# Designing a minibinder for a DUF3168 domain

A leucine sits on one strand of the target, its hydrophobic side chain among lysines and other nonpolar residues. The target is a DUF3168 domain-containing protein from Candidatus Mesenet, and the binder is an 86-residue helical miniprotein. All structures here are computed, so every effect on binding is a prediction rather than a measurement.

Target sequence: MSSISKILSELHNTVLKSLKEDSNIKNCIASIYDHLPKNPSLPYISMRIVDYQEISLMPESVLKAKLVFGIYSFHMQSLFEIMENVGKVVSSLNFKHLDYKAVLLNNGTAGQHDDVLYALMNFNILLKEKCDRI

Starting binder: SDSSFSDAEVIRIFLAQAKRLPRGSSDALQALRNLIQDLYGFGFRIAKAVLEYARAASGGFTAEETRFLDESLPSIEAADERRRRQ

The predicted pose of the binder on its target:
């Protein structure tokens, strides 16, 4: 059974890779960050795993994680387009060693700071190791 | 395509969390709010099963907690219905 850090690492790397490789995402953003630089290029997506909890269901364990995307753009239409594409990517992730179920939480926020529009998208993600496959 | 998590499995996951809800403290309502927030995306059937168990197993909710539960289930049902129609 993989450690929690190994599961979280696969979650992080798979999501980041899927966003970076998605053609619709590439067409509508400048950058994707898992660590925000001093001068980020807009429009951008930031991503973080902000919470996790192992849930033992004997004989199996499930990891419940909260994944947050920050989306930043100068334009409202661009912001909504990026949000839609992030949702599509999260719904179709392809993990090497994990099965998952992701749902968008109802506690997202949106706002504006100076000329920059932003939205937060919060996902609750259930993860377990794959069984043998047919 | 294929779902790796059945409704029964998701229910079991959240029942484990519901068994651990705090009671008789100022944090009890916030813990219930957090559980309900987590359930929103999983649909009405799952949310109802988990929250009915939580109500029965927790040794009673305050009037405020009961009202919050009673208000939250229809909201989850409406959200679930909208998703099914898309």
């Amino acid at each position: 059974m993989s450690s929690i850090s190994k599961i979280l690492s696969e979650l992080h790397n798979t999501v980041l890779k899927s966003l970076k490789e998605d053609s619709n995402i590439k067409n509508c953003i400048a950058s994707i960050y898992d660590h925000l630089p001093k001068n980020p290029s807009l429009p951008y997506i930031s991503m973080r795993i902000v919470d996790y909890q192992e849930i033992s269901l004997m004989p199996e364990s499930v990891l419940k994680a909260k994944l947050v995307f920050g989306i930043y753009s100068f334009h409202m239409q661009s912001l909504f387009e990026i949000m839609e594409n992030v949702g599509k990517v999260v719904s179709s992730l392809n993990f090497k060693h994990l099965d998952y179920k992701a749902v968008l939480l109802n506690n997202g926020t949106a706002g504006q700071h100076d000329d920059v529009l932003y939205a937060l998208m919060n996902f609750n993600i259930l993860l377990k190791e794959k069984c043998d496959r047919i | 395509s294929d779902s790796s998590f059945s409704d029964a499995e998701v229910i079991r996951i959240f029942l484990a969390q519901a068994k651990r809800l705090p009671r008789g403290s100022s944090d009890a309502l916030q813990a219930l709010r957090n559980l309900i927030q987590d359930l929103y995306g999983f649909g009405f059937r799952i949310a109802k099963a988990v929250l009915e168990y939580a109500r029965a197993a927790s040794g009673g909710f305050t009037a405020e907690e009961t009202r919050f539960l009673d208000e939250s289930l229809p909201s989850i049902e409406a959200a679930d219905e909208r998703r099914r129609r898309q």

That leucine is target L126, initially touched by binder F5, V10, I13 and F42. Each step makes substitutions in the working design, the best so far, and is judged against it.

## Helices 1 and 2 against the strands

Step 1 combines E9Y in helix 1 with F42Y in helix 2 and is predicted to improve binding. Binder E9 pairs with target K128 but lies near the like-charged E60. Tyrosine removes that repulsion, hydrogen-bonds to E60 and rests against target L57, V62 and K128. Binder Y42 keeps phenylalanine's contacts with target K101, V103 and L126 and adds a hydrogen bond to N124. Either could explain the gain, and both enter the working design.

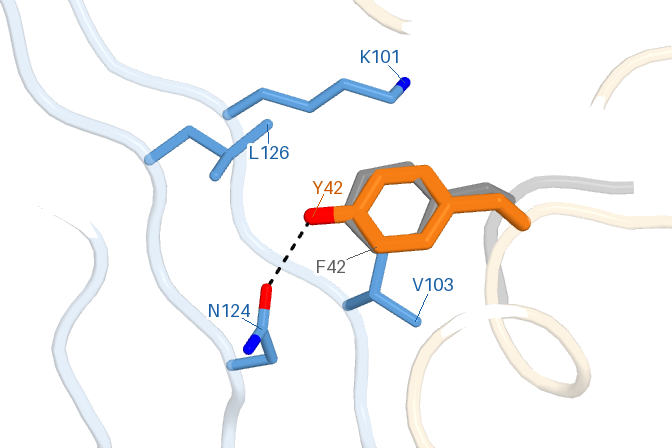
F42Y beside target K101, V103, N124 and L126, with the old side chain gray, the new one orange and target residues blue. Only one of the repeated predictions is pictured each time, with dashes for its possible hydrogen bonds; the description keeps to bonds found in a majority of the models.

In step 2, R12G in helix 1 and D38L in helix 2 are expected to hurt badly. Binder R12 lies against target L57 and hydrogen-bonds to its backbone, while D38 forms a salt bridge with target K64. Neither replacement can reproduce those bonds, and no reliable binding pose emerges.

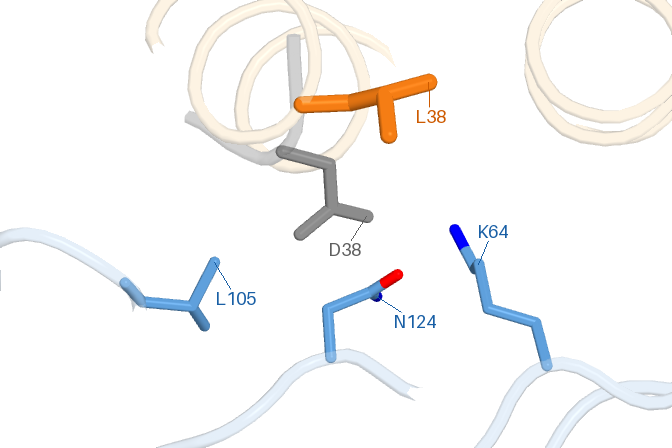
D38L, overlaid on the earlier pose, near target K64, L105 and N124.

Step 3 pairs V10G in helix 1 with Y42W and is predicted to impair binding severely. The binder's placement becomes uncertain. Glycine removes the side chain touching target K101 and L126 and may weaken the helix, while tryptophan is bulkier and lacks the hydroxyl that reaches target N124.

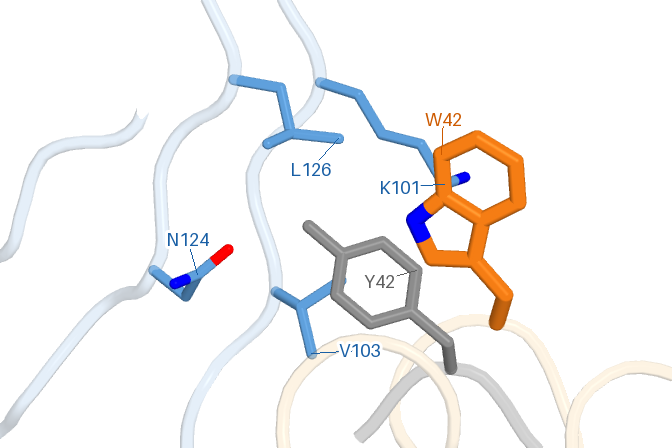
Y42W, overlaid on the earlier pose, with target K101, V103, N124 and L126.

Step 4 brings I13V and L15I in helix 1 together with D38V, and is expected to hurt greatly. Valine shortens the side chain facing target I55, V62 and L126, and D38V removes the charge facing target K64. Binder L15 has no consistent target contact to lose. With no dependable pose, these causes remain inferences.

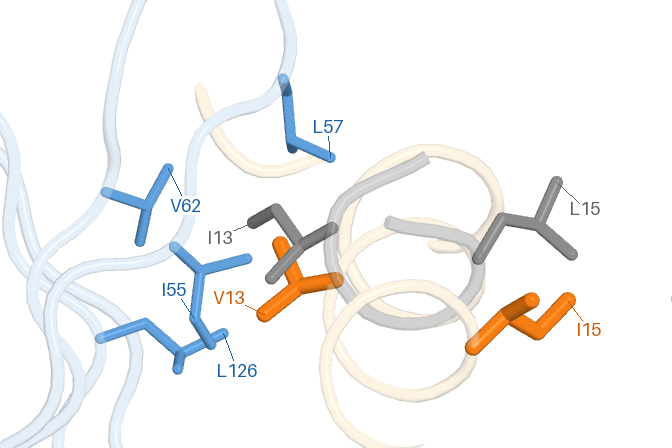
I13V and L15I, shown with target I55, L57, V62 and L126.

## The N-terminal loop and helix 1

For step 5, F5L in the loop, F14H in helix 1 and Q37R in helix 2 are predicted to impair binding. Binder F5 spreads across target D99, Y100, K101 and L126 to K128. Leucine gains a backbone hydrogen bond with Y100 but loses L127, and binder S4 releases target D99 and K128. Binder H14 hydrogen-bonds to target K64, where phenylalanine made nonpolar contact, and position 37 stays peripheral.

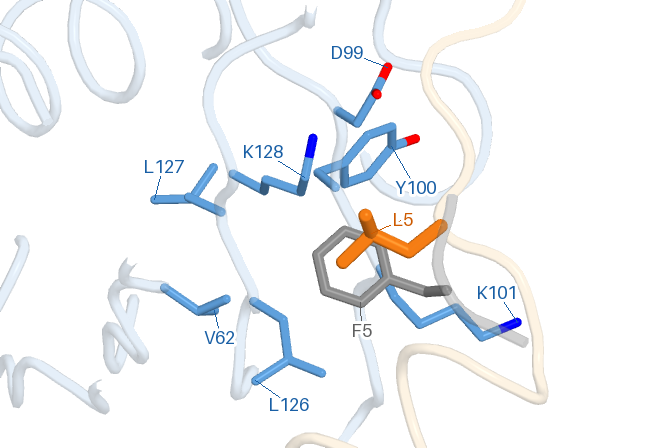
F5L with target V62, D99, Y100, K101 and L126 to K128.

Step 6, Y9H with R12I, is expected to hurt sharply. Histidine offers target L57 and V62 a smaller, more polar ring, and isoleucine's side chain cannot hydrogen-bond to the L57 backbone. Either may explain why the model finds no convincing pose.

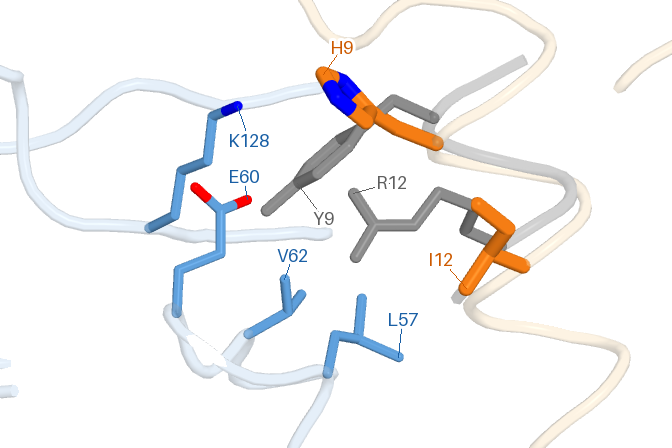
Y9H and R12I near target L57, E60, V62 and K128.

Step 7 joins F5L to E65Q in helix 4 and is predicted to impair binding. Position 65 makes no lasting target contact with either residue. Again leucine loses target L127, and binder S4 lets go of target D99 and K128. The repetition suggests that phenylalanine's broad ring helps seat the loop.

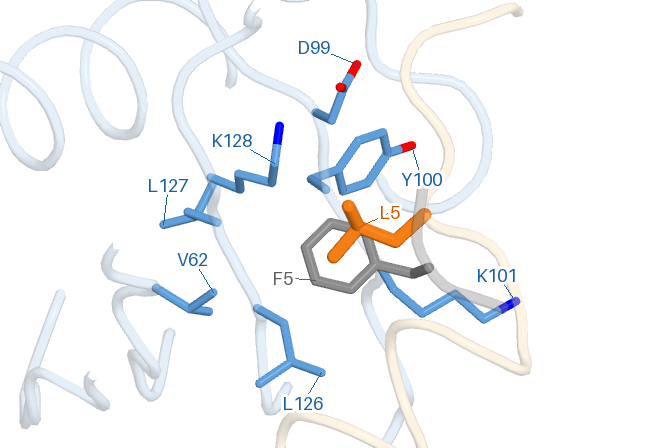
F5L amid target V62, D99, Y100, K101 and L126 to K128.

A large loss of binding is predicted for step 8, which combines S4D in the loop with R12A and A16L in helix 1. Aspartate trades serine's hydrogen bond to target D99 for a likely repulsion, and loses the backbone bond to K128. Alanine at 12 gives up target L57, while leucine at 16 only grazes target S56. Binder I13 also loses target L126.

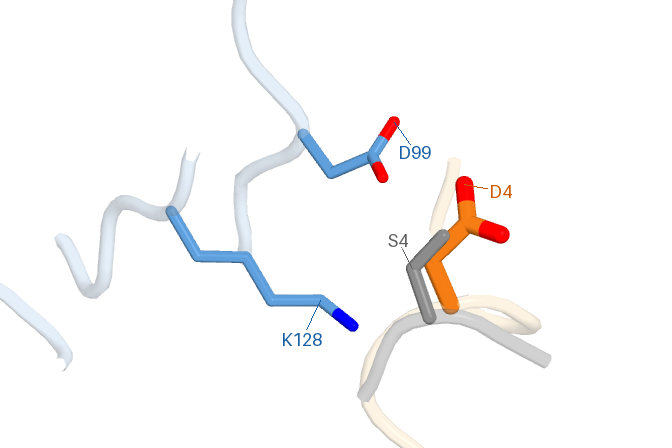
S4D beside target D99 and K128.

## The middle of the interface and the supporting helices

In step 9, I13L and the helix 2 substitution Y40M are expected to hurt. Leucine keeps isoleucine's partners and adds target L57. However, methionine loses tyrosine's light touch on target N106, and binder Y42 loses its hydrogen bond to target N124. Added hydrophobic contact does not guarantee a better design.

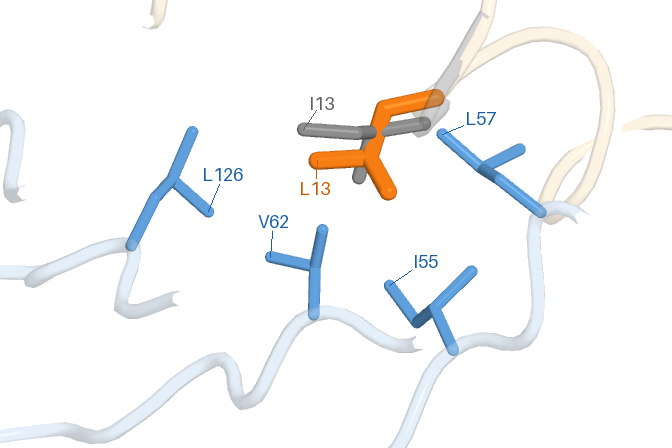
I13L with target I55, L57, V62 and L126.

Step 10 combines F14Y with N34S in helix 2 and is predicted to improve binding. The ring at 14 still meets target K64, and now also touches L126 and hydrogen-bonds to N124. Position 34, previously without a steady partner, brushes target K66, and binder D38 gains a salt bridge to that lysine. Both substitutions are carried forward, their contributions unseparated.

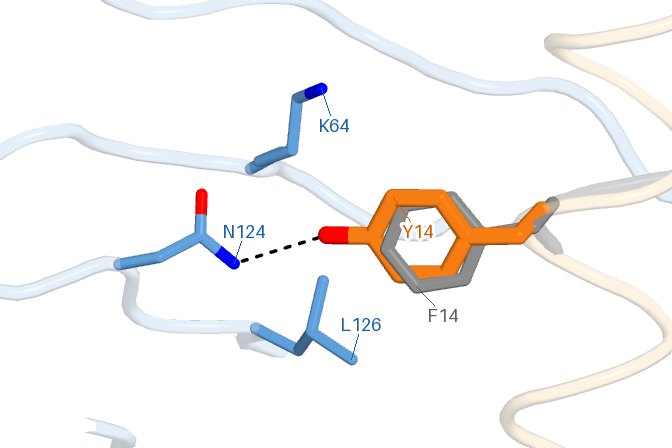
F14Y beside target K64, N124 and L126.

Step 11 introduces S26E in a loop, A54L in helix 3 and F68Y in helix 4, and is expected to help. None of these positions consistently touches the target, before or after. Binder Q17 gains contact with target I55 while Q37 loses target N107, which does not clearly explain the result. All three join the working design.

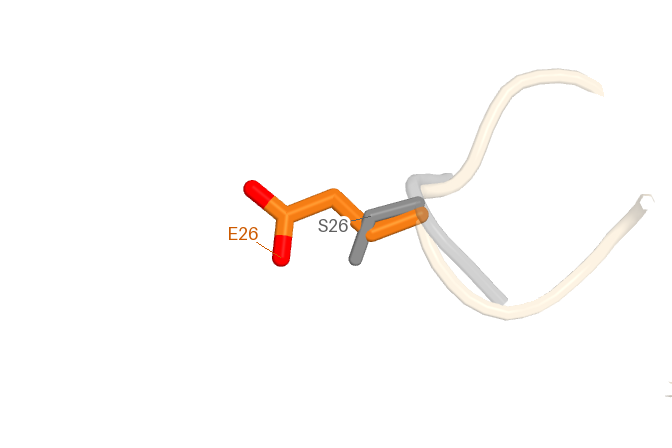
S26E, with no target residue close enough to draw.

With I13V, D38V and the helix 2 substitution G41V, step 12 is predicted to impair binding heavily. The model cannot place the binder reliably. Position 13 shrinks, position 38 loses the charge that pairs with target K64 and K66, and a branched side chain appears where glycine skims target V103 and L104.

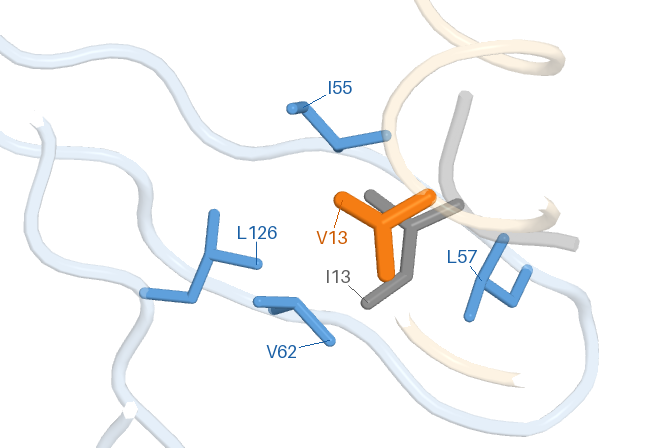
I13V near target I55, L57, V62 and L126.

## The aromatic contacts and the interface edges

Step 13, made of F5Y, Y9E and Y14Q, is expected to hurt considerably. It adds a hydroxyl to the ring lying over target L126, returns a negative charge near target E60, and replaces the tyrosine that bonds to target N124. No trustworthy pose results, and the causes cannot be separated.

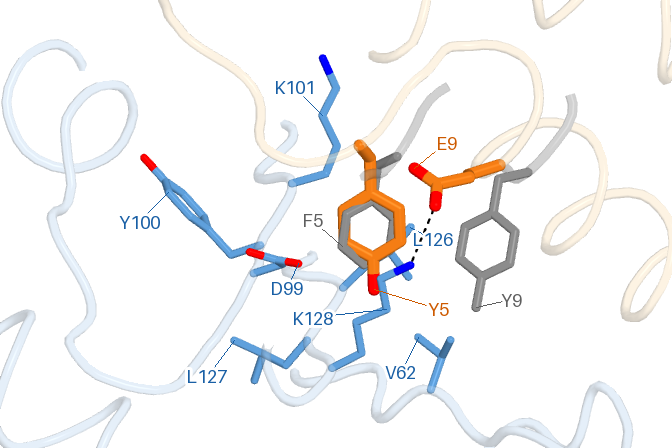
F5Y and Y9E, shown with target V62, D99, Y100, K101 and L126 to K128.

Step 14 combines D2Y and F5V in the loop with G41F and is predicted to impair binding greatly. Position 2 loses its faint contact with target Y100. Valine at 5 retains only target D99 and Y100, leaving the patch around L126. Binder F41 reaches target V103, L105 and N106, but the Y14 bond to target N124 and the D38 bridge to target K66 disappear.

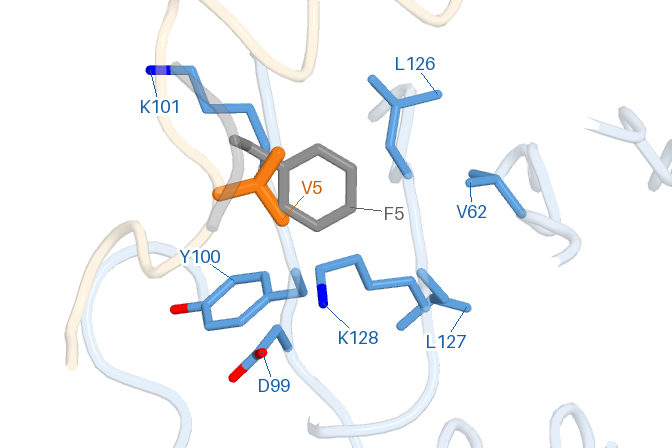
F5V with target V62, D99, Y100, K101 and L126 to K128.

In step 15, S4G, Y9M and R12K are expected to hurt. Glycine keeps the backbone bond to target K128 but loses D99. Methionine touches target L57 and E60, without tyrosine's hydrogen bond or its reach to V62 and K128. Lysine preserves arginine's charge and contact with L57, but not its bond to that backbone.

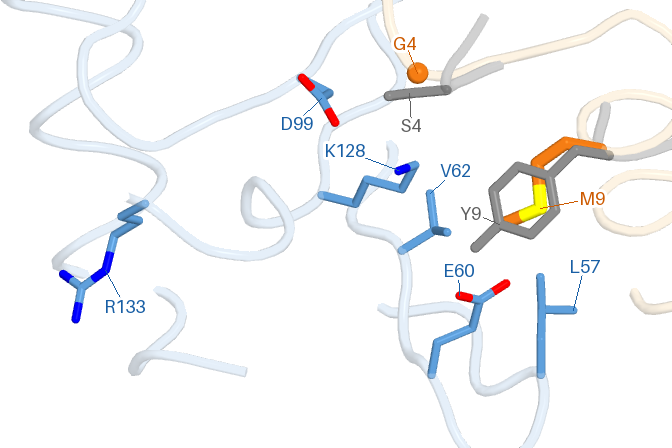
Y9M and S4G with target L57, E60, V62, D99, K128 and R133.

Step 16 applies I13V and G41V and is predicted to impair binding. Binder V41 meets target V103 and L105, but V13 falls short of target L126, R12 leaves target L57 and Y40 leaves target N106. The loss is milder than in step 12, which differs only by D38V, so the aspartate appears important.

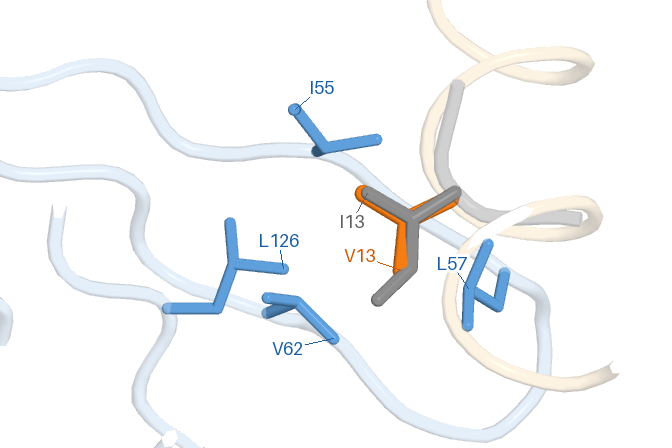
I13V beside target I55, L57, V62 and L126.

Step 17, L15I with G41V, is also expected to hurt. Position 15 remains without a steady target partner. Valine again touches target V103 and L105, while binder F5, V10 and Q17 lose target V62, L126 and I55, respectively. Bulk at 41 may shift the binder, though L15I could contribute.

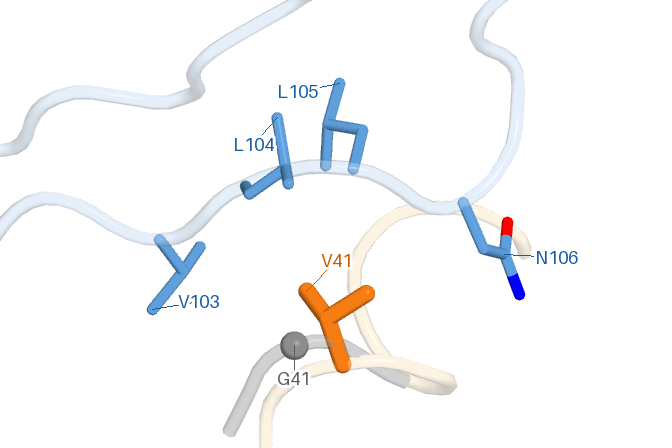
G41V with target V103, L104, L105 and N106.

## What this target asks of a binder

The best design comes from step 11 and carries E9Y, F14Y, S26E, N34S, F42Y, A54L and F68Y. It is predicted to bind far better than the start, with a confidently modeled interface.

Final binder: SDSSFSDAYVIRIYLAQAKRLPRGSEDALQALRSLIQDLYGYGFRIAKAVLEYLRAASGGFTAEETRYLDESLPSIEAADERRRRQ

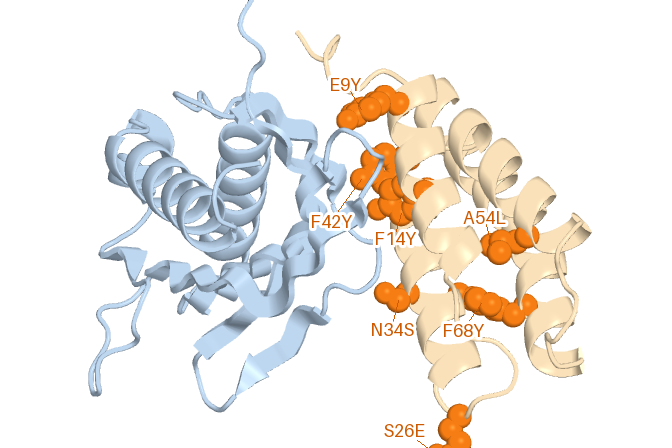
The final complex, with the target pale blue, the binder pale orange and side chains that differ from the start as orange spheres.

The predictions favor a hydrophobic center, with binder F5, V10, I13 and Y42 covering target L126 and its neighbors. They also favor tyrosines that combine ring contact with hydrogen bonding: binder Y9 toward target E60, and Y14 and Y42 toward target N124. Around these, binder S4 bonds to target D99 and K128, R12 holds the backbone of target L57, and D38 supplies a negative charge for target K64 and K66.

Because the substitutions come in groups, the warnings for individual positions are tentative. The predictions argue against smaller side chains at binder positions 5, 10 and 13, added bulk at 41, and acidic residues facing target E60 or D99. They also discourage replacing R12 or placing a nonpolar residue at 38.